Client: The target is a GyrI-like domain-containing protein from Gammaproteobacteria.

Target sequence: RQVLNVCSQNLAEGNFVETEIQAGKYLTFSAEGELPQAVIDLWGEVWTYFNAPDCPHIRAYTTDFEFYKGETEVEISIAIK

Starting nanobody, numbered sequentially: QVQLVESGGGLAKPGGSLRLSCVATGTSFRIGLAGWYRQAPGKDRELVAEITGFGRTRYADSVKGRFTISRDDAKNAVYLQMSDLKSEDTAVYYCNILAVSEGGPPGDPDDYWGQGTRVTVSS

Folding the sequences together gives this model.
Amino acid sequence: RQVLNVCSQNLAEGNFVETEIQAGKYLTFSAEGELPQAVIDLWGEVWTYFNAPDCPHIRAYTTDFEFYKGETEVEISIAIK
Amino acid sequence: QVQLVESGGGLAKPGGSLRLSCVATGTSFRIGLAGWYRQAPGKDRELVAEITGFGRTRYADSVKGRFTISRDDAKNAVYLQMSDLKSEDTAVYYCNILAVSEGGPPGDPDDYWGQGTRVTVSS
Repeated sequence: RQVLNVCSQNLAEGNFVETEIQAGKYLTFSAEGELPQAVIDLWGEVWTYFNAPDCPHIRAYTTDFEFYKGETEVEISIAIK
Repeated sequence: QVQLVESGGGLAKPGGSLRLSCVATGTSFRIGLAGWYRQAPGKDRELVAEITGFGRTRYADSVKGRFTISRDDAKNAVYLQMSDLKSEDTAVYYCNILAVSEGGPPGDPDDYWGQGTRVTVSS
């Protein structure tokens, strides 16, 4: 099924790092549409949400992840405090 | 890296029109969310208009029906057509673009800002 991406990690070329998604609170955004544009635009929704002046959530900047539910369905989960 | 070049500002009379342009240059990138912000003297910067890669738009209430945002991805350009200009539209207008590198997987984009183009509306 889907491969989870781990944001903010530096990967050496040709190497892979096993990691675990930390337990905690996540805010999940979802979209459907042709990839990669659908996930690119979904990151725009994330940006807009967290840059609103009265946003009730604060990003934790631990691990965020993308979850590909199908060929045209994607979620982004943002770690929050 | 992406560089933004803004143009199209200047002096206009009330009721007039201007068209702002923002051209992004760089190596192998895709533009996601793009928009125009403005800042009048003594005020906070505010969103004017934004447009997604699929073309969905959003406008500030103060400019609805008068301004139109558009994009041309073949030219990596974003435009703001301003019509029926009012003195309240006087501000420095800034282009904002979220961009991702095509050389890797999609991820948290970098945001880029232009240096601004001045629009003055006066009778």

Consultant: The structures and binding effects discussed here may be plausible, but they are computed, not measured.

Client: What do F54W in the nanobody's CDR2 and V100I in its CDR3 do?

Consultant: Together they are predicted to impair binding severely. In the starting design, our template, F54 lies against the target's helical residues Q37 and A38, and V100 against its I40. Both replacements are larger and may crowd these contacts, but the mutant has no reliable pose to show which matters.

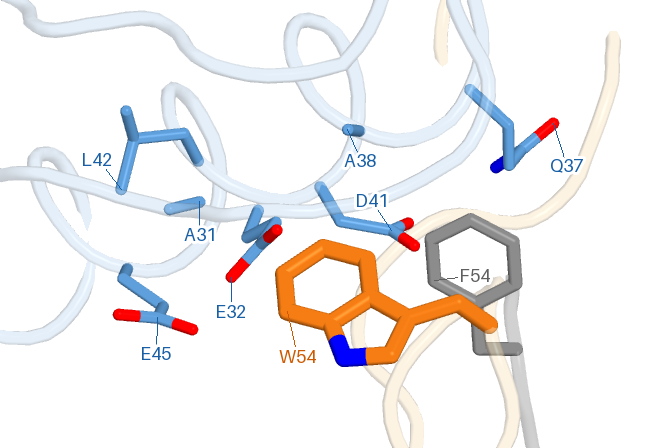
F54W near target Q37, A38 and D41, with the old side chain gray, the new one orange and target residues blue. Each close-up shows one of several predicted models, with close polar atoms joined by dashes; only those that persist from model to model count as bonds in the text.

Client: And E50N in CDR2 with P106G in CDR3?

Consultant: Predicted affinity is essentially unchanged, so the template stays. E50 only grazes target T48, and N50 makes no lasting contact. G106 gives up the proline's packing on target V39, while binder W113 gains contact with target W47. Either the lost contacts matter little or the new one compensates.

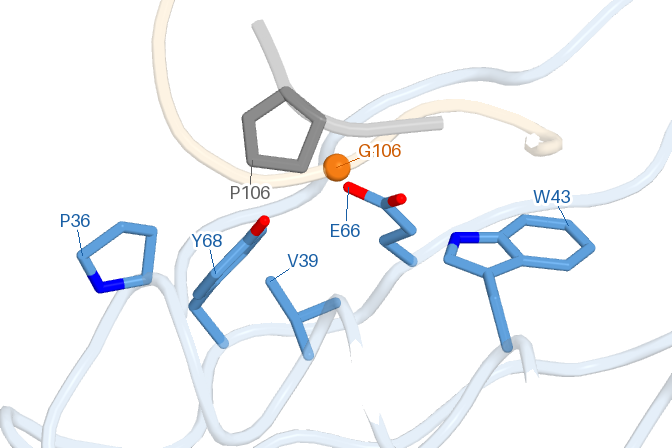
P106G with target P36, V39 and W43.

Client: What about three CDR2 mutations, T52S, G53M and R56S?

Consultant: Predicted affinity is far lower, and the mutant cannot be placed with confidence. T52 and R56 only skim target D41 and E45, respectively, whereas the G53 backbone hydrogen-bonds to D41. A long methionine might disturb that close approach, though its effect cannot be separated from the others.

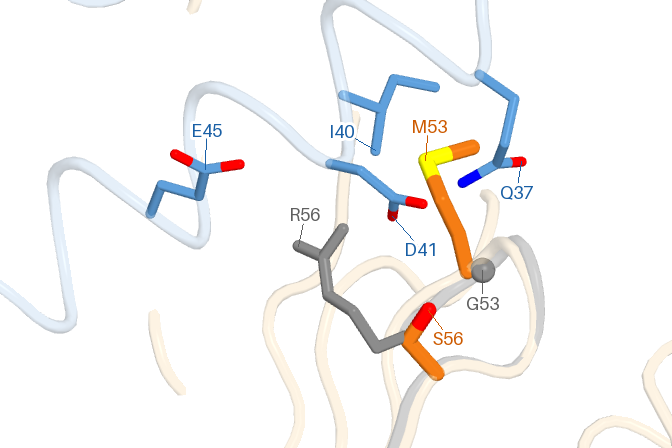
G53M and R56S laid onto the template's pose, near target Q37, D41 and E45.

Client: How does T52R do alone?

Consultant: It is predicted to destabilize the complex. Arginine might seem a natural partner for target D41, which T52 lightly touches, yet no dependable pose emerges. Complementary charge helps only when the geometry allows it, and this side chain may be too long.

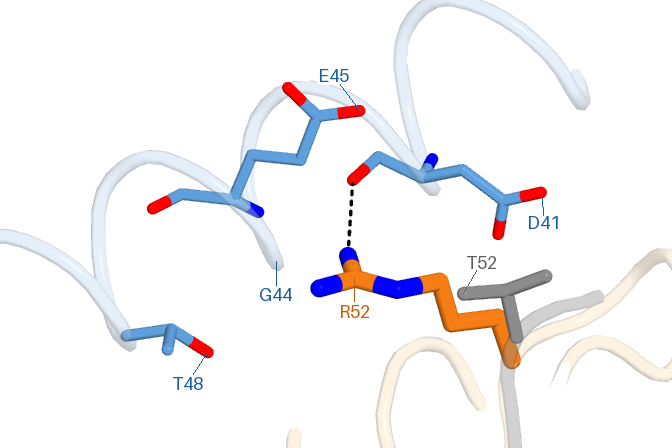
T52R with target D41, G44 and E45.

Client: Next is G32L in CDR1, with P106F.

Consultant: The pair is predicted to impair binding greatly, leaving the pose uncertain. Binder G32 sits just within reach of target Q37, I40 and D41, and P106 rests on target V39. Both mutations add hydrophobic bulk, which buries more surface only if there is room for it. One or both sites may lack that room.

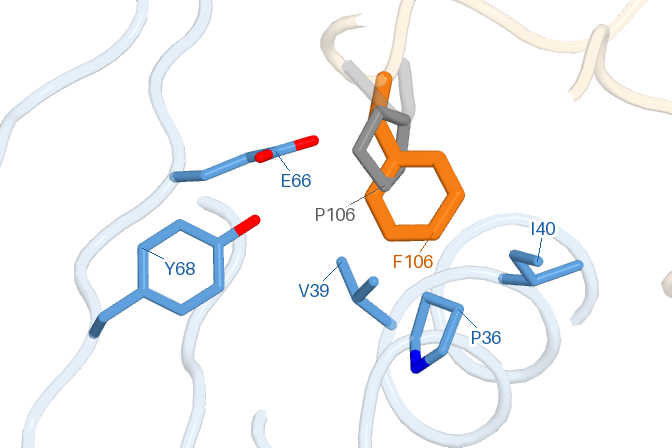
P106F laid onto the template's pose, near target P36, V39 and I40.

Client: What if three arginines are replaced, through R30M, R56N and R58H?

Consultant: Predicted affinity is lower, with no trustworthy pose. R30 in CDR1 lies across target P36 and I40 and hydrogen-bonds to Q37, while R56 and R58 merely brush target E45 and T48. Losing R30's contacts could contribute, as could removing positive charge near an acidic surface.

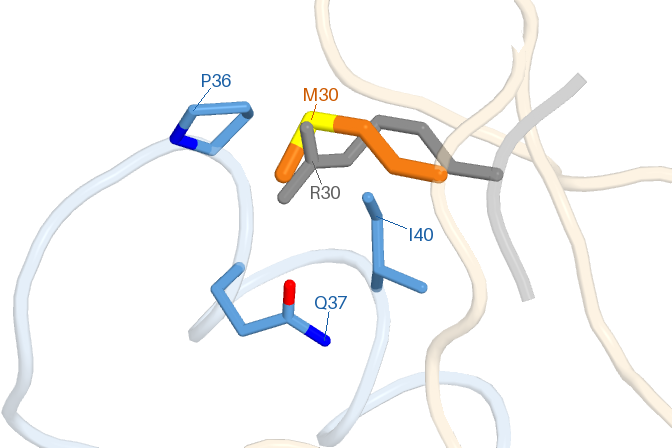
R30M with target P36, Q37 and I40.

Client: What does G53E do?

Consultant: This single mutation is predicted to destabilize the complex severely. The mutant's placement is unreliable, but the template suggests a reason. G53 holds its backbone against target D41, so glutamate would bring both bulk and a negative charge next to that carboxylate.

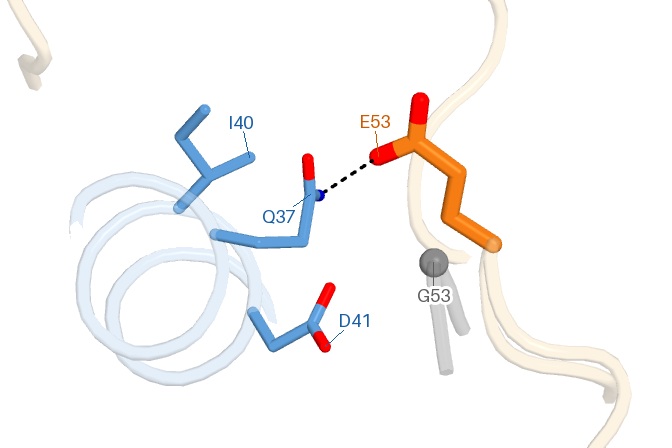
G53E with target Q37, I40 and D41.

Client: And G53S together with D108E in CDR3?

Consultant: These are predicted to improve binding, and the mutant becomes the template. S53 keeps the backbone hydrogen bond to target D41 and adds hydrogen bonds to Q37 and D41. The backbone of binder I31 also bonds to Q37, although F54 loses its bond to D41 and P106 leaves target V39.

Like the aspartate, E108 packs on target W43 and forms a salt bridge with R59 in a target loop, close to the like-charged D64. This mutant alone cannot tell us which mutation helps.

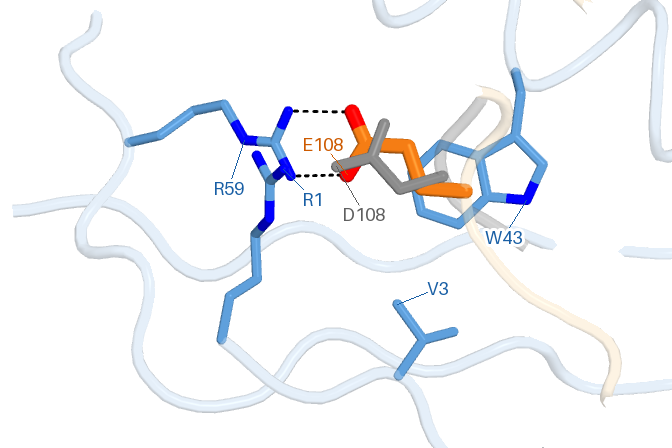
D108E with target R1, W43 and R59.

Client: On that template, what happens with G32W, P106S and E108V?

Consultant: Predicted affinity falls steeply, and no convincing pose remains. Tryptophan puts a large ring where glycine lies close to the target helix, serine replaces a proline now resting on target N5, and valine cannot form the salt bridge to R59. Any of these could contribute.

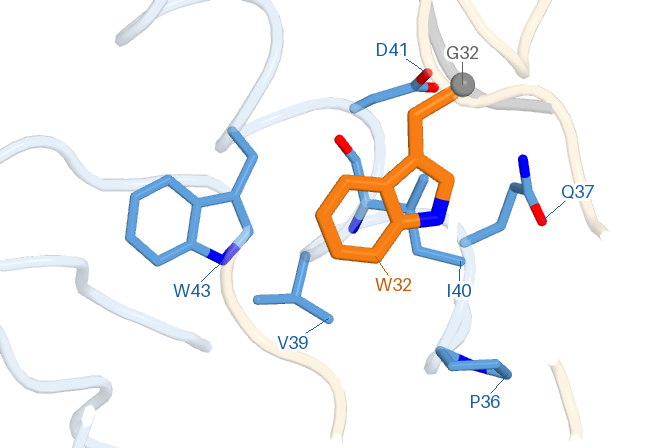
G32W laid onto the template's pose, near target Q37, I40 and D41.

Client: How about R30K, F54L and, in CDR3, D111E?

Consultant: The trio is predicted to stabilize the complex, so all three enter the template. K30 keeps the contact with target I40 but loses arginine's contacts with P36 and Q37. L54 covers Q37 and A38 as phenylalanine does, and restores the backbone hydrogen bond to D41. E111 packs against target W47, which the shorter aspartate hardly reaches.

Binder I31 and S53 each lose a hydrogen bond to Q37, so fit may matter more than the number of bonds. No single mutation can be credited.

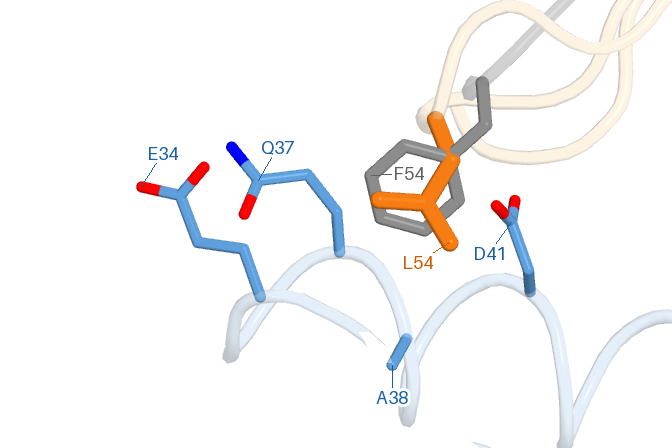
F54L with target Q37, A38 and D41.

Client: What do G32K and T52L give?

Consultant: Much lower predicted affinity, without a well-defined pose. In the template, T52 now packs on target D41, and G32 lies just beside I40 and D41. Lysine could in principle pair with that acid, but both mutations enlarge residues near the helix, so crowding is a reasonable guess.

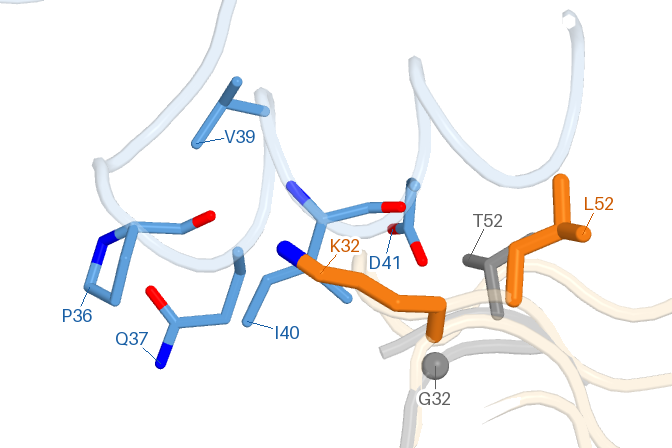
G32K and T52L laid onto the template's pose, near target Q37, I40 and D41.

Client: And the polar pair G32N and L54S?

Consultant: They are predicted to impair binding sharply. N32 packs on target I40 and hydrogen-bonds to its backbone, S54 bonds to D41, and S53 regains a bond to Q37. However, the leucine's packing on Q37 and A38 disappears, as do V100's contact with I40 and the backbone bonds from positions 53 and 54 to D41. The new polar contacts seem poor compensation, since polar groups must shed water to make them.

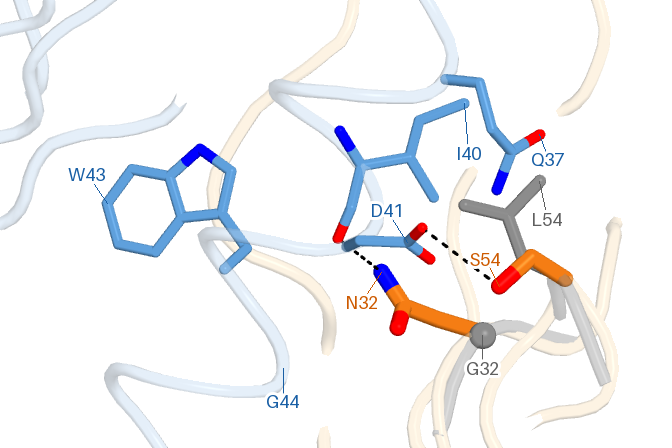
L54S and G32N near target Q37, I40 and D41, with the old binder laid onto the new pose.

Client: What does the reversion E108D do by itself?

Consultant: Predicted affinity is far lower. The contacts do not explain this, because both acids pack on target W43, pair with R59 and sit near D64. Glutamate's extra methylene may allow a better salt bridge geometry. The result suggests that D108E drives the earlier gain it shares with G53S.

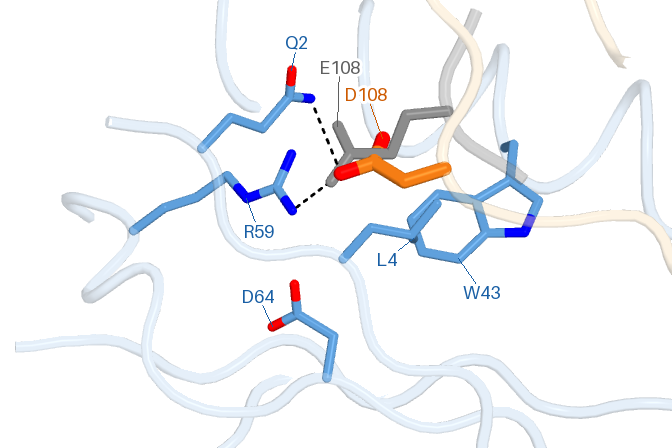
E108D with target W43, R59 and D64.

Client: And the reversion S53G?

Consultant: It is predicted to improve binding, making this mutant the template. Serine's packing on target Q37 and its additional hydrogen bonds to Q37 and D41 go, while the backbone bond to D41 stays. In CDR1, K30 gains contact with target P36, and the I31 backbone bonds to Q37 again. Serine appears tolerable here, but glycine may let both loops settle better against the helix.

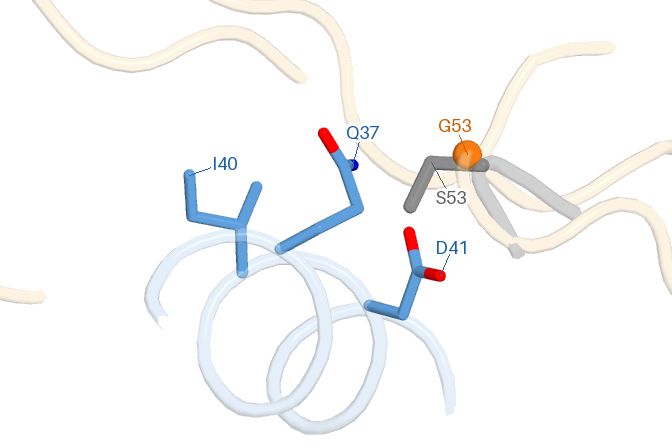
S53G with target Q37, I40 and D41.

Client: What about G32I alone?

Consultant: The complex is predicted to be strongly destabilized, and its pose is doubtful. G32 only grazes target Q37, I40 and D41, but light contact need not mean spare room. Every mutant with a side chain here fares much worse, and this one isolates the position. Glycine's small size or backbone flexibility is probably needed.

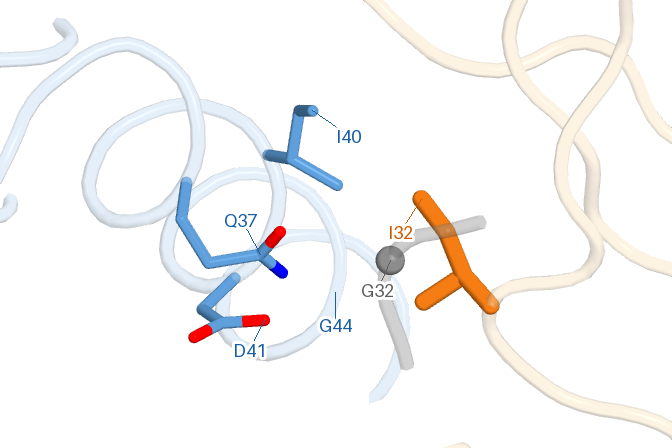
G32I with target Q37, I40, D41 and G44.

Client: What happens with K30R, I31Y and L54R?

Consultant: Predicted affinity is lower. R30 retains the packing on target P36 and I40, and Y31 the backbone bond to Q37. R54 keeps leucine's contacts and adds a salt bridge to D41 and a hydrogen bond to the backbone of target E32, while binder T52 loses its packing on D41. These contacts do not clearly account for the decline, though confining a flexible, charged arginine may be costly.

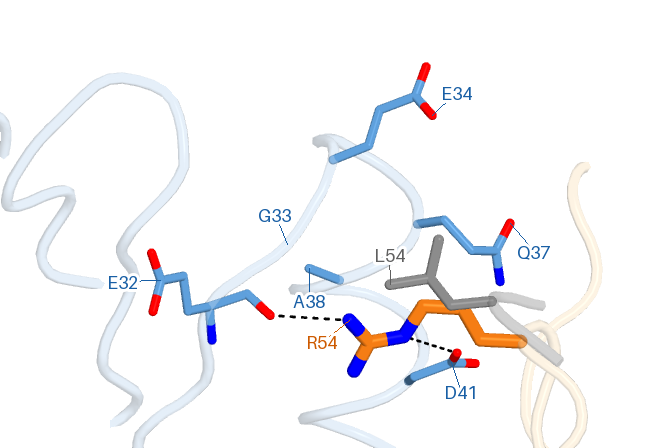
L54R with target E32, Q37, A38 and D41.

Client: How does the reversion E111D fare?

Consultant: It is predicted to leave binding about the same, and the template keeps E111. Glutamate both packs on and hydrogen-bonds to target W47, whereas aspartate scarcely touches it. Binder L33 also loses contact with that ring, but W113 gains it, perhaps making up the difference.

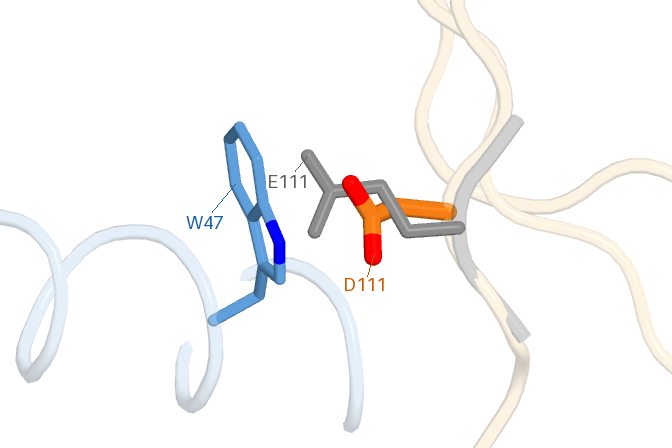
E111D with target W47.

Client: And E111D combined with R56N and P106N?

Consultant: That combination is predicted to impair binding. Position 56 has no lasting target contact as either residue, position 106 shifts from grazing target N5 and E66 to grazing V3, and D111 again largely withdraws from W47. Since E111D alone is neutral, the other two mutations or their interplay with it are likely responsible. Lost charge or proline rigidity could matter, but the contacts offer little explanation.

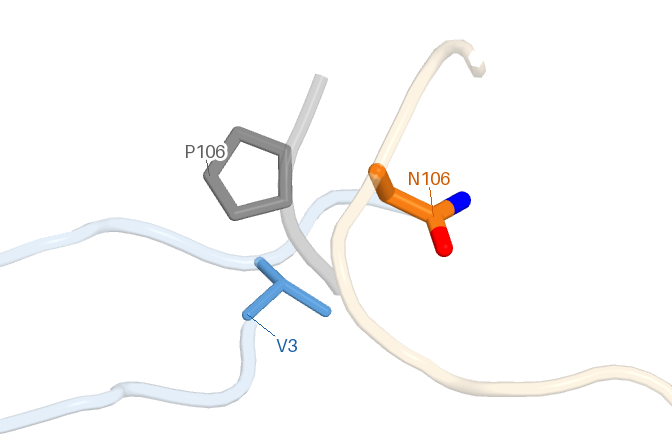
P106N near target V3, with the old binder laid onto the new pose.

Client: Which design is best overall, and what does this target want?

Consultant: The best is the template obtained with S53G, which differs from the start by R30K, F54L, D108E and D111E. Its predicted affinity is far higher, and its interface is modelled with confidence.

Final sequence: QVQLVESGGGLAKPGGSLRLSCVATGTSFKIGLAGWYRQAPGKDRELVAEITGLGRTRYADSVKGRFTISRDDAKNAVYLQMSDLKSEDTAVYYCNILAVSEGGPPGEPDEYWGQGTRVTVSS

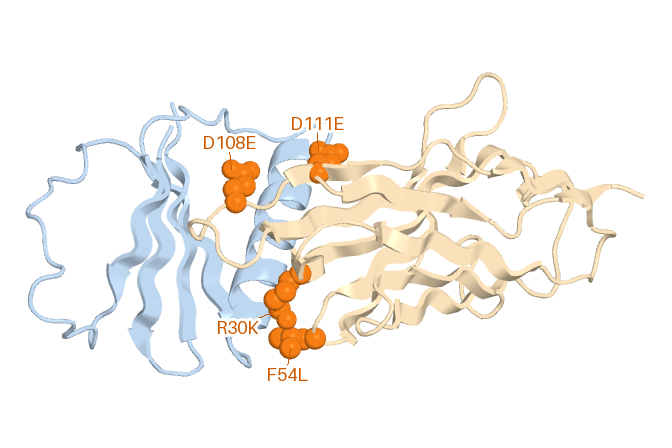
The final complex, with the target pale blue, the binder pale orange and side chains that differ from the start as orange spheres.

Consultant: The predictions favor a close fit along the target's helical surface from P36 to W47. Binder K30 covers P36 and I40, V100 also meets I40, and L54 covers Q37 and A38. L33 and L98 provide aliphatic packing on W47, and P109 lies on W43. Backbone hydrogen bonds run from binder I31 to target Q37, and from G53 and L54 to D41, which T52 also touches.

The clearest preferences are glycine at binder positions 32 and 53, and glutamate at 108, which packs on target W43 and forms salt bridges with R59 and R1. Position 111 accepts either acid. Lysine at 30 and leucine at 54 are favored, though only as part of a combination.

The predictions argue against adding bulk at 32, 52 or 53, shortening E108, or giving up packing and backbone bonds for extra polar side-chain contacts.